# Nanobody substitutions against a YbaY family lipoprotein

The target was the YbaY family lipoprotein from Nocardia wallacei.

Target sequence: MTTSASAVVSGEIVFDASATPRSDATVRVTISDVGRADAAAVEVARLDLADVTVKPGETLRFEITVAAVDPRAHYQVRVHVDATGSGAVKSGDQVSVESIPVLTRGHPDRVRVRVREV

Starting nanobody, numbered sequentially along the chain: QVQLQESGGGLVQAGGSLRLSCAASGYTFLISSMGWYRQAPGKEREFVAAINIFDNTKYADSVKGRFTISRDNAKNTVYLQMNSLKPEDTAVYYCAARDSRNAGTYYWGQGTQVTVSS

Folding the sequences together gives this model.
């Protein structure tokens, strides 16, 4: 009980330098436990940051908290810049170019997440 | 689970100023962005200004340079300083908040009347 540890993942999202400028986007940050190869990823944290202006090549600071860190888990961060508000990835959105390992197994809690327009 | 209460509306002469306030209560950790919308008689509700939990701001073109949004994180309150008011600014002003886990979910206040006379 007293050993349940929370952790903060922080960093910057780097918008695609060649992206279409957007005056209104929602930036969605998720952390998932991607554990065993034969199991589906489990979302353990989410942040929807609304009312974001997307300027190509700019950065957006973020922080997101994982309430109970399992030191044996494999945590990854993903970012979706949602230009439509639908929640689904659509043409003109941006997505992280790779899932970034965080928090456990020697991985950092401060990261830089590059996104690219799809 | 989030309640929003606006205050500060009223009658003012053209060229005057008003400061609106919106205090959030309840589960305020669910809020990632707060802002203002307005609705004049016979018109659709329109966006005015927003500020997110990282202090990024967004303004409608019609108010840019005249209105300033700010927040006091300690009090879960946002303010709209409205300067150089015009009769066209007459409307009911609604405070709105965007849910931090689902930005498509809005929480609304009941509105406060702003009337700008010639």
């Amino acid at each position: 009980m007293t050993t349940s540890a929370s952790a903060v993942v922080s960093g910057e999202i780097v918008f695609d330098a060649s992206a279409t400028p957007r005056s209104d986007a929602t930036v969605r940050v998720t952390i998932s436990d991607v554990g065993r190869a034969d199991a589906a990823a489990v979302e353990v944290a989410r942040l929807d940051l609304a009312d974001v202006t997307v300027k190509p090549g700019e950065t957006l600071r973020f922080e997101i908290t994982v309430a109970a860190v399992d030191p044996r888990a494999h945590y990854q961060v993903r970012v979706h810049v949602d230009a439509t508000g639908s929640g689904a990835v659509k043409s003109g959105d941006q997505v992280s170019v790779e899932s970034i390992p965080v928090l456990t197994r020697g991985h950092p809690d401060r990261v830089r997440v590059r996104v690219r327009e799809v | 689970q989030v309640q929003l209460q606006e205050s500060g509306g009223g009658l003012v002469q053209a060229g005057g100023s008003l400061r609106l306030s919106c205090a959030a209560s309840g589960y305020t950790f669910l809020i990632s962005s707060m802002g203002w919308y307005r609705q004049a008689p016979g018109k659709e509700r329109e966006f005015v200004a927003a500020i997110n939990i990282f202090d990024n701001t967004k303004y409608a073109d019609s108010v840019k340079g005249r209105f300033t949004i700010s927040r006091d994180n300690a009090k879960n309150t946002v303010y709209l300083q409205m300067n150089s008011l015009k009769p066209e600014d007459t409307a009911v002003y609604y405070c709105a908040a965007r849910d931090s886990r689902n930005a498509g979910t809005y929480y609304w206040g009941q509105g406060t009347q702003v009337t700008v006379s010639s």

All structures and outcomes here came from computational prediction, and none was measured in a lab.

## CDR2 and the edges of the site

F29S, F54Y and G104K yielded a binder predicted to grip the target far more firmly than the starting nanobody. The binder's Phe54 had rested against target Leu49, Arg61 and Phe62. Tyr54 rested against Leu49 and Leu60 and hydrogen-bonded to the Arg61 backbone, a natural job for a ring with a polar tip. Lys104 reached the backbone of target Ser86, where glycine had made no lasting contact, while position 29 stayed uninvolved. Neighbors shifted too, with binder Ser32 gaining a hydrogen bond to the target's Ala50 backbone and Asn52 moving from Leu49 to Asp51. No single substitution could be credited, and this mutant became the working design.

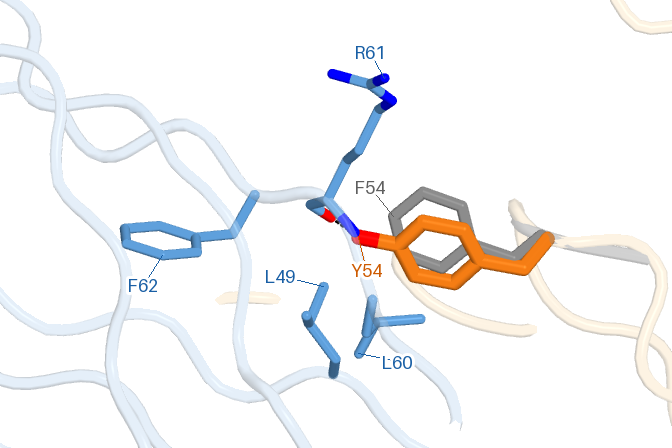
F54Y with the old binder overlaid on the new pose, showing the old side chain in gray, the new in orange, and target Leu49, Leu60, Arg61 and Phe62 in blue. Here and below, any dashes link polar atoms that lie close in one sampled model; the text counts only contacts that most of the models share.

Computationally, the mutant carrying T28I, M34V and N56M bound favorably compared with the working design. Binder positions 28 and 34 had no persistent target contact before or after. Met56 lay against target Val52 and Thr53, as Asn56 had, but gave up a hydrogen bond to the Thr53 backbone. A flexible, nonpolar chain may suit that patch, though the gain could have come from the other two changes. All three were carried forward.

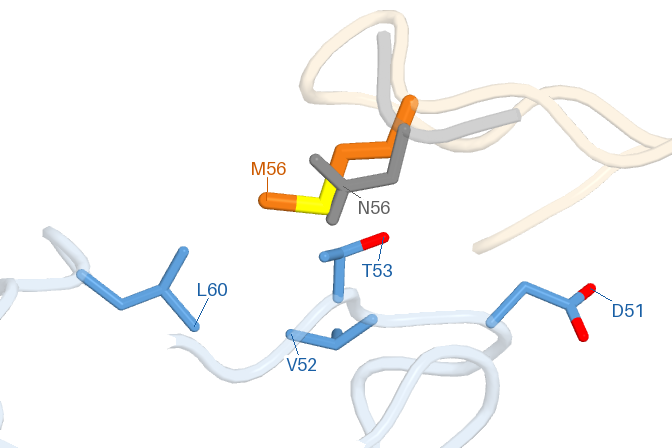
N56M beside target Asp51, Val52, Thr53 and Leu60.

## CDR3 and the strand around target Asp48 and Asp51

The D99S mutant was set against the working design, and its predicted binding was superior. Both side chains only grazed target Asp48, so the contacts did not explain the gain. Removing a negative charge near an acidic stretch of the target may have eased repulsion. Ser99 joined the working design.

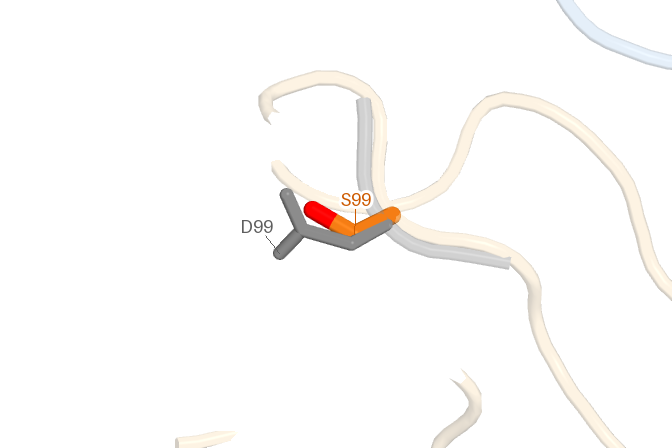
D99S, with no target residue close enough to draw.

S33N, N52R and S99T together gave a much weaker predicted grip, and the binder could no longer be placed reliably. Its Ser33 had hydrogen-bonded to target Asp51, and Asn52 to the backbone of Ala50 and Asp51, while Ser99 was peripheral. Arginine near an aspartate sounds attractive, but larger side chains may have disrupted this close polar fit. The working design stayed as it was.

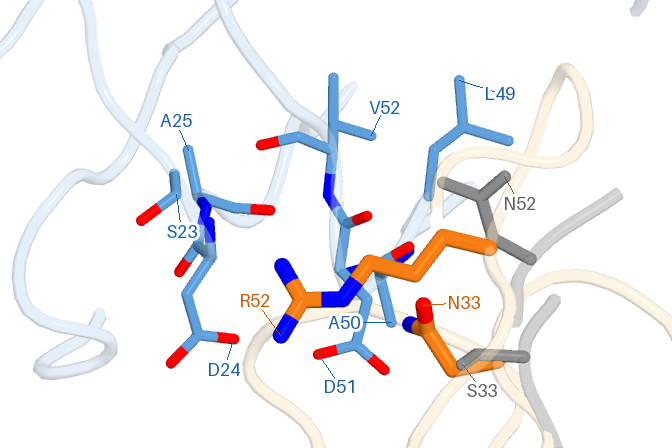
N52R and S33N overlaid on the earlier pose, near target Asp24, Ala50, Asp51 and Val52.

With S100R alone, modelled binding compared unfavorably with the working design. Arg100 kept serine's backbone-to-backbone hydrogen bond with target Asp48 and added packing against Leu47, but binder Ser32 lost its bond to the Asp48 backbone. The longer side chain may have disturbed how the neighboring loop sat on the strand. Ser100 was retained.

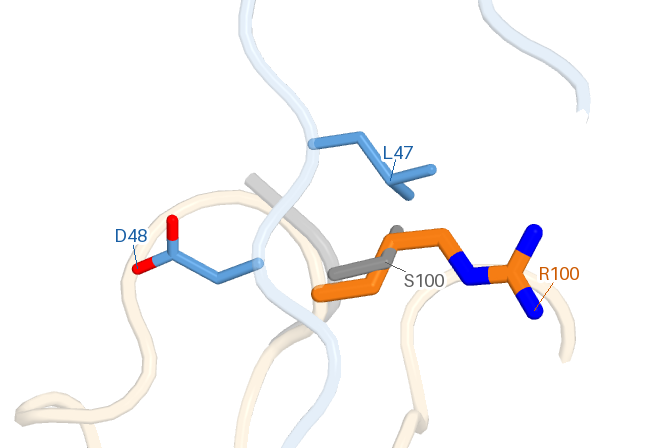
S100R next to target Leu47 and Asp48.

Next came S33I, S100P and K104E, whose predicted binding was far inferior, with no dependable pose. In the binder, isoleucine lacked the hydroxyl that Ser33 offered target Asp51, and proline lacked the backbone NH that position 100 might need to pair with Asp48. Glutamate reversed the charge of the residue touching target Ser86. Any of these could have hurt, and none was kept.

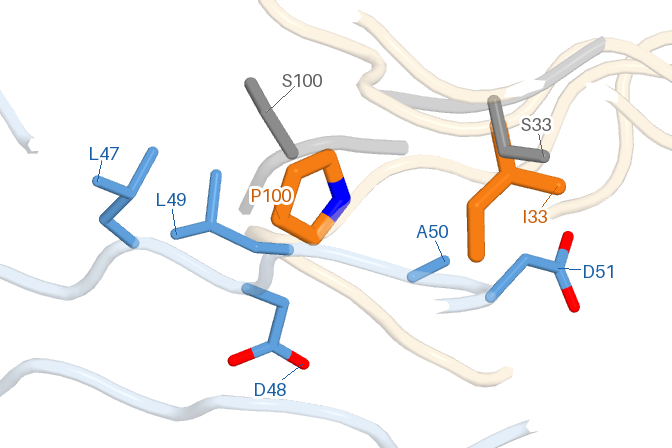
S33I and S100P overlaid on the earlier pose, along target Leu47 to Asp51.

## The CDR2 tip and the backbone contacts

Y54F, M56N and R101T yielded a binder expected to hold the target much less firmly, and its placement was uncertain. Two substitutions restored starting residues, removing the tyrosine hydroxyl near target Arg61 and the methionine lying on Val52 and Thr53. The third replaced Arg101, whose backbone had hydrogen-bonded to target Arg46. Their effects could not be separated, and the mutant was dropped.

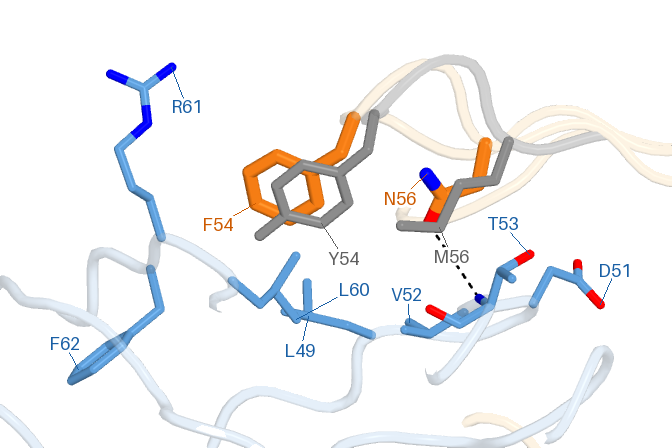
Y54F and M56N near target Leu49, Val52, Thr53, Leu60, Arg61 and Phe62.

In the prediction, the binder with S32Q, I53L and S100G fared far worse than the working design and found no convincing pose. Its Ser32 had bonded to the backbone of target Asp48 and Ala50, a spacing glutamine may have been too long for. Glycine could have loosened the loop paired with Asp48, while Ile53 had only brushed Leu49. None was adopted.

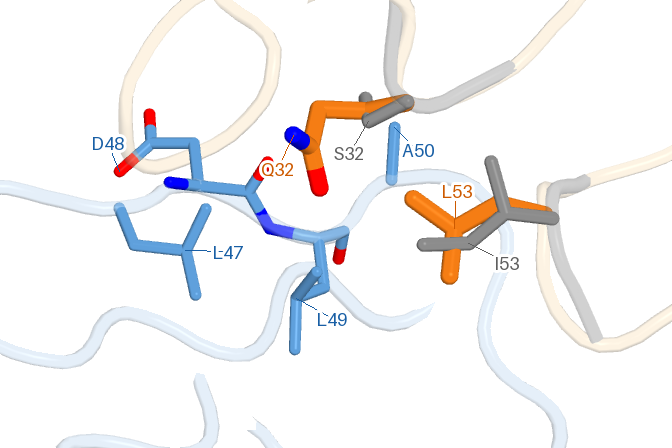
S32Q and I53L overlaid on the earlier pose, along target Leu47 to Ala50.

The mutant with S99N, A103S and K104Q was also far inferior in predicted binding. Asn99 still only skimmed target Asp48. Ser103 kept the backbone bond to Asp48, but traded alanine's packing on Thr26 and Asp48 for a hydrogen bond to Thr26. Gln104 bonded to the target's Gly85 backbone in place of lysine's contacts with Ser86, and binder Asn52 stopped packing on Asp51. The new hydrogen bonds perhaps could not make up for lost packing and positive charge. The working design was unchanged.

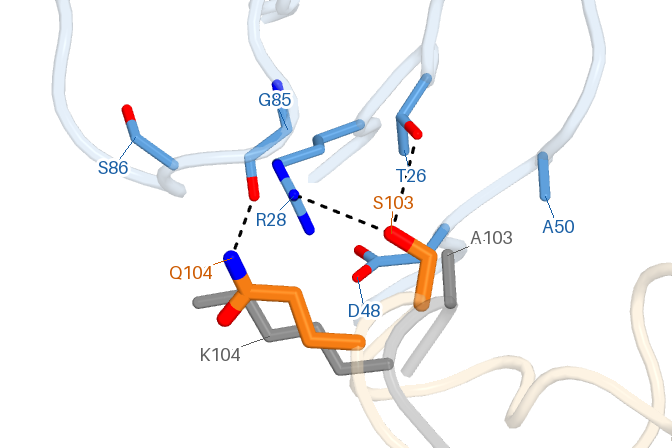
A103S and K104Q near target Thr26, Asp48, Gly85 and Ser86.

## The residues around target Ala50 and Asp51

R98L on its own greatly weakened the predicted grip and left the pose unresolved. The binder's Arg98 had lain against target Ala50 and formed a salt bridge with Asp51. Leucine could offer nonpolar packing but no charge, which suggested that the salt bridge was a main anchor. Arg98 stayed.

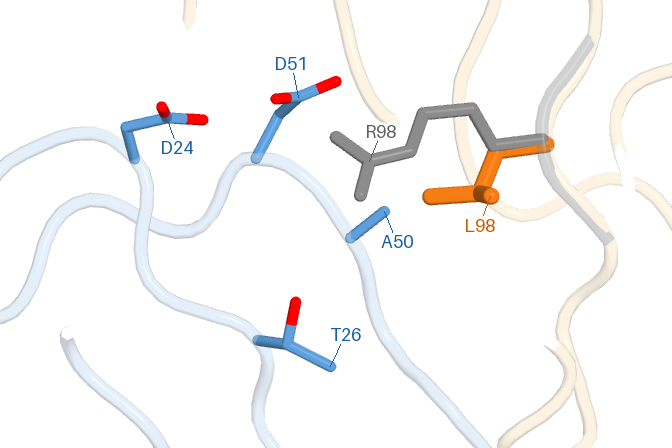
R98L overlaid on the earlier pose, near target Asp24, Thr26, Ala50 and Asp51.

Computationally, the binder carrying N52I, R98I and S100V bound very unfavorably, with no trustworthy pose. Branched nonpolar side chains replaced the asparagine that bonded to the target's Ala50 and Asp51 backbone, the arginine paired with Asp51, and the serine opposite Asp48. Judging from R98L, losing the arginine might have been enough. The mutant was discarded.

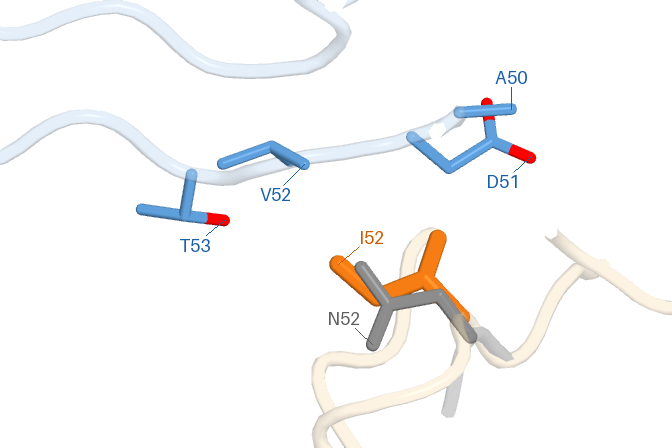
N52I overlaid on the earlier pose, along target Ala50 to Thr53.

M56N, N102S and Y106D were tested against the working design, and modelled binding was much poorer, without a settled pose. Binder Met56 had covered target Val52 and Thr53, but Asn102 had only light contact with Arg46 and Asp48, and Tyr106 had no consistent contact. These contacts did not readily explain so large a drop, though added negative charge or an altered CDR3 shape might have contributed. Nothing was carried forward.

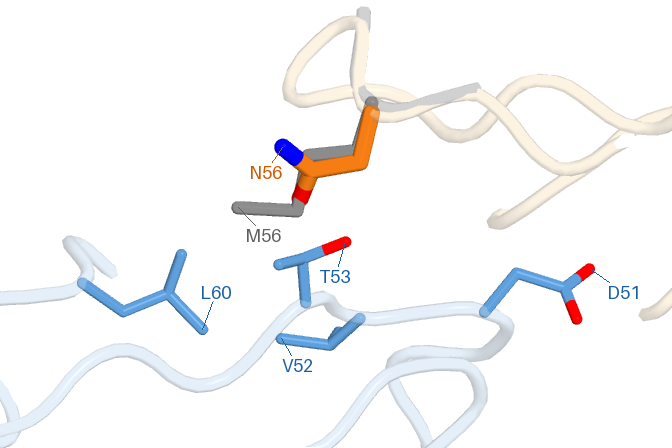
M56N overlaid on the earlier pose, near target Asp51, Val52, Thr53 and Leu60.

S33L alone produced a far weaker predicted grip, with no reliable placement on the target. The binder's Ser33 had nestled against target Ala50 and Asp51 while hydrogen-bonding to the latter. Leucine was both bulkier and unable to make that bond, so crowding, lost polarity or both could have been responsible. Serine remained.

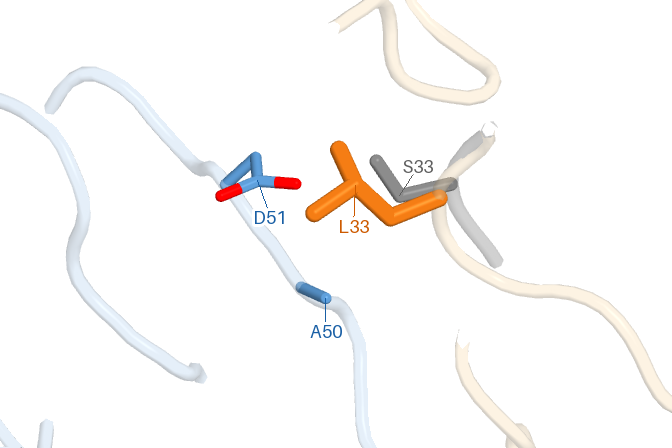
S33L overlaid on the earlier pose, beside target Ala50 and Asp51.

## The patch at target Leu49 and Leu60

The Y54W binder was computed to bind less well than the working design. Tryptophan matched tyrosine's packing on target Leu49 and Leu60 and its hydrogen bond to the Arg61 backbone, while binder Asn52 lost its packing on Asp51. The larger ring may have nudged CDR2, but the contacts gave no clear explanation. Tyr54 was kept.

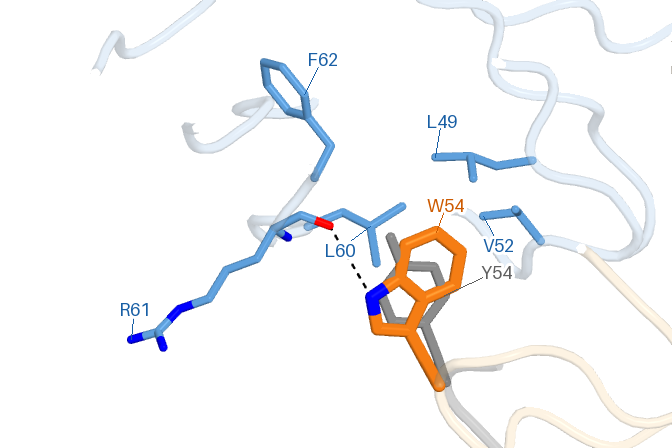
Y54W among target Leu49, Val52, Leu60, Arg61 and Phe62.

## CDR1 and CDR3 along the central strand

Predicted binding for the S33A, R98Q and S100N mutant was greatly inferior, and no clear pose emerged. Alanine removed the binder's hydroxyl facing target Asp51, glutamine removed the charge paired with it, and asparagine enlarged the residue opposite Asp48. Staying small at 33 and polar at 98 was not enough in this combination, which was rejected.

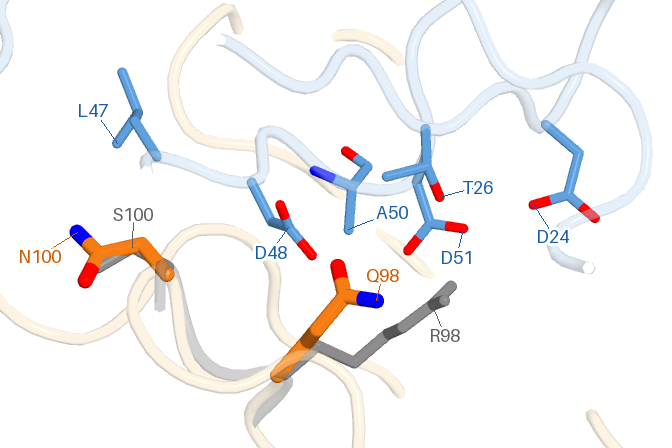
R98Q and S100N overlaid on the earlier pose, near target Leu47, Asp48, Ala50 and Asp51.

S33N, R98Y and A103N yielded a binder predicted to grip much more weakly, in no well-defined position. Both binder side chains that had bonded to target Asp51 were replaced, and tyrosine could not supply a salt bridge. Asparagine may also have crowded the spot where Ala103 met target Thr26 and Asp48. The working design stood.

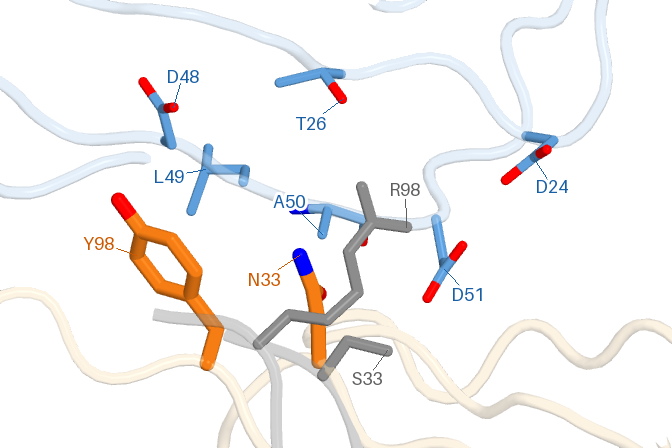
R98Y and S33N overlaid on the earlier pose, near target Asp24, Thr26, Ala50 and Asp51.

In the model, the binder carrying S33G, I53Y and S100Y bound far less favorably and lacked a credible pose. Glycine took away the side chain that bonded to target Asp51. The tyrosines added bulk where Ile53 had skimmed target Leu49 and Ser100 had paired with Asp48. Lost bonding and crowding were both plausible causes, and none of the three was kept.

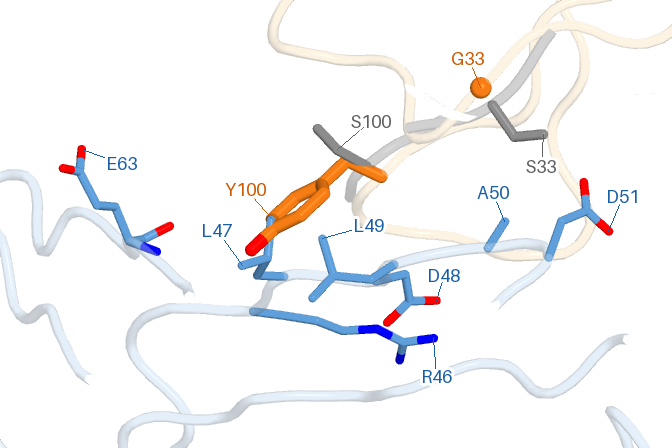
S100Y and S33G overlaid on the earlier pose, along target Arg46 to Asp51.

## CDR2 and its neighbors on the target

The M56Q mutant was indistinguishable from the working design in predicted binding. Glutamine gave up methionine's packing on target Val52, kept that on Thr53 and added a hydrogen bond to the Thr53 backbone. Binder Asn52 lost its bond to the Ala50 backbone and its packing on Asp51. The trade apparently balanced out, suggesting that position 56 did not need to be nonpolar. Met56 stayed.

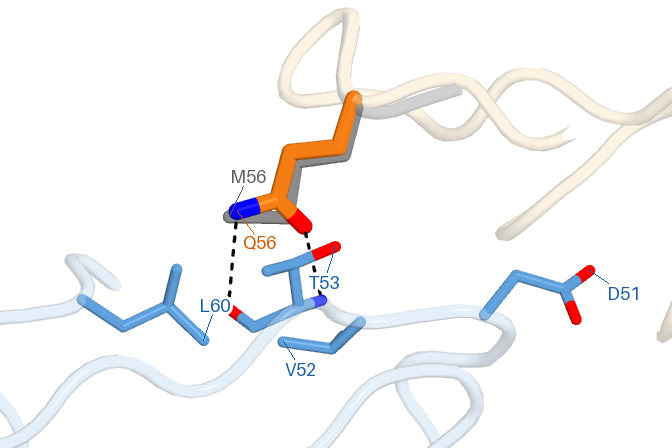
M56Q beside target Asp51, Val52, Thr53 and Leu60.

Y54L, S100D and R101Q gave a much looser predicted grip, with the pose left in doubt. Leucine lacked the ring and hydroxyl that binder Tyr54 had presented to target Leu49, Leu60 and Arg61. Asp100 brought negative charge near target Asp48, and Gln101 removed a positive charge from the residue whose backbone met Arg46. The cause could not be isolated, and the mutant was set aside.

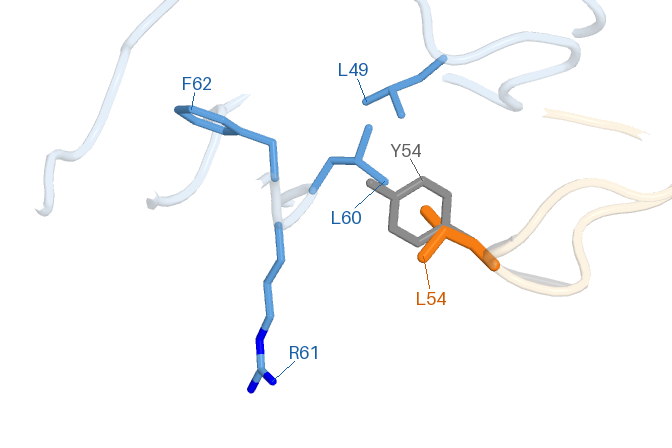
Y54L overlaid on the earlier pose, near target Leu49, Leu60, Arg61 and Phe62.

## The whole interface

The best design overall carried T28I, F29S, M34V, F54Y, N56M, D99S and G104K. It had a confidently modelled interface and was predicted to bind far better than the start.

Final sequence: QVQLQESGGGLVQAGGSLRLSCAASGYISLISSVGWYRQAPGKEREFVAAINIYDMTKYADSVKGRFTISRDNAKNTVYLQMNSLKPEDTAVYYCAARSSRNAKTYYWGQGTQVTVSS

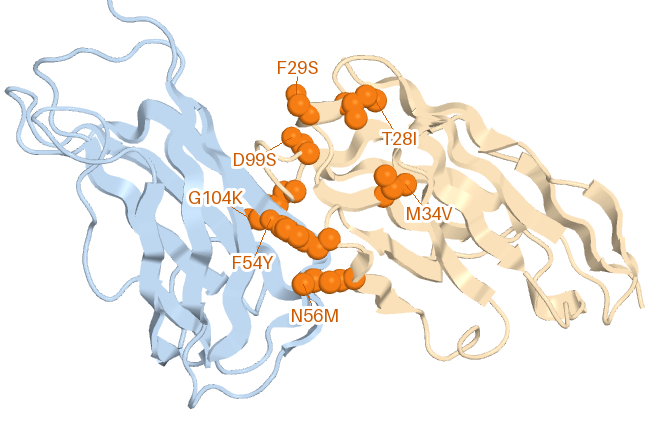
The final complex, with the target in pale blue, the binder in pale orange and side chains that differ from the start as orange spheres.

The predictions favored a close polar fit along the target strand from Arg46 to Thr53. Single substitutions pointed most strongly to the binder's partners for Asp51: a positively charged arginine at 98 and a small, hydrogen-bonding serine at 33. Binder Ser32 and Asn52 bonded to the strand's backbone, while Ser100, Arg101 and Ala103 used their own backbones to engage Asp48 and Arg46. Apart from position 100, where serine beat arginine, these were only changed in groups.

Around that core, the predictions favored tyrosine over tryptophan at 54, against target Leu49 and Leu60, and accepted methionine or glutamine at 56. Binder Lys58 paired with target Asp24 but was never varied, and Lys104 reached Ser86, though its own contribution was not isolated. The changes to avoid were leucine at 33 or 98, extra bulk at 54 or 100, and aspartate at 99 near the target's acidic strand.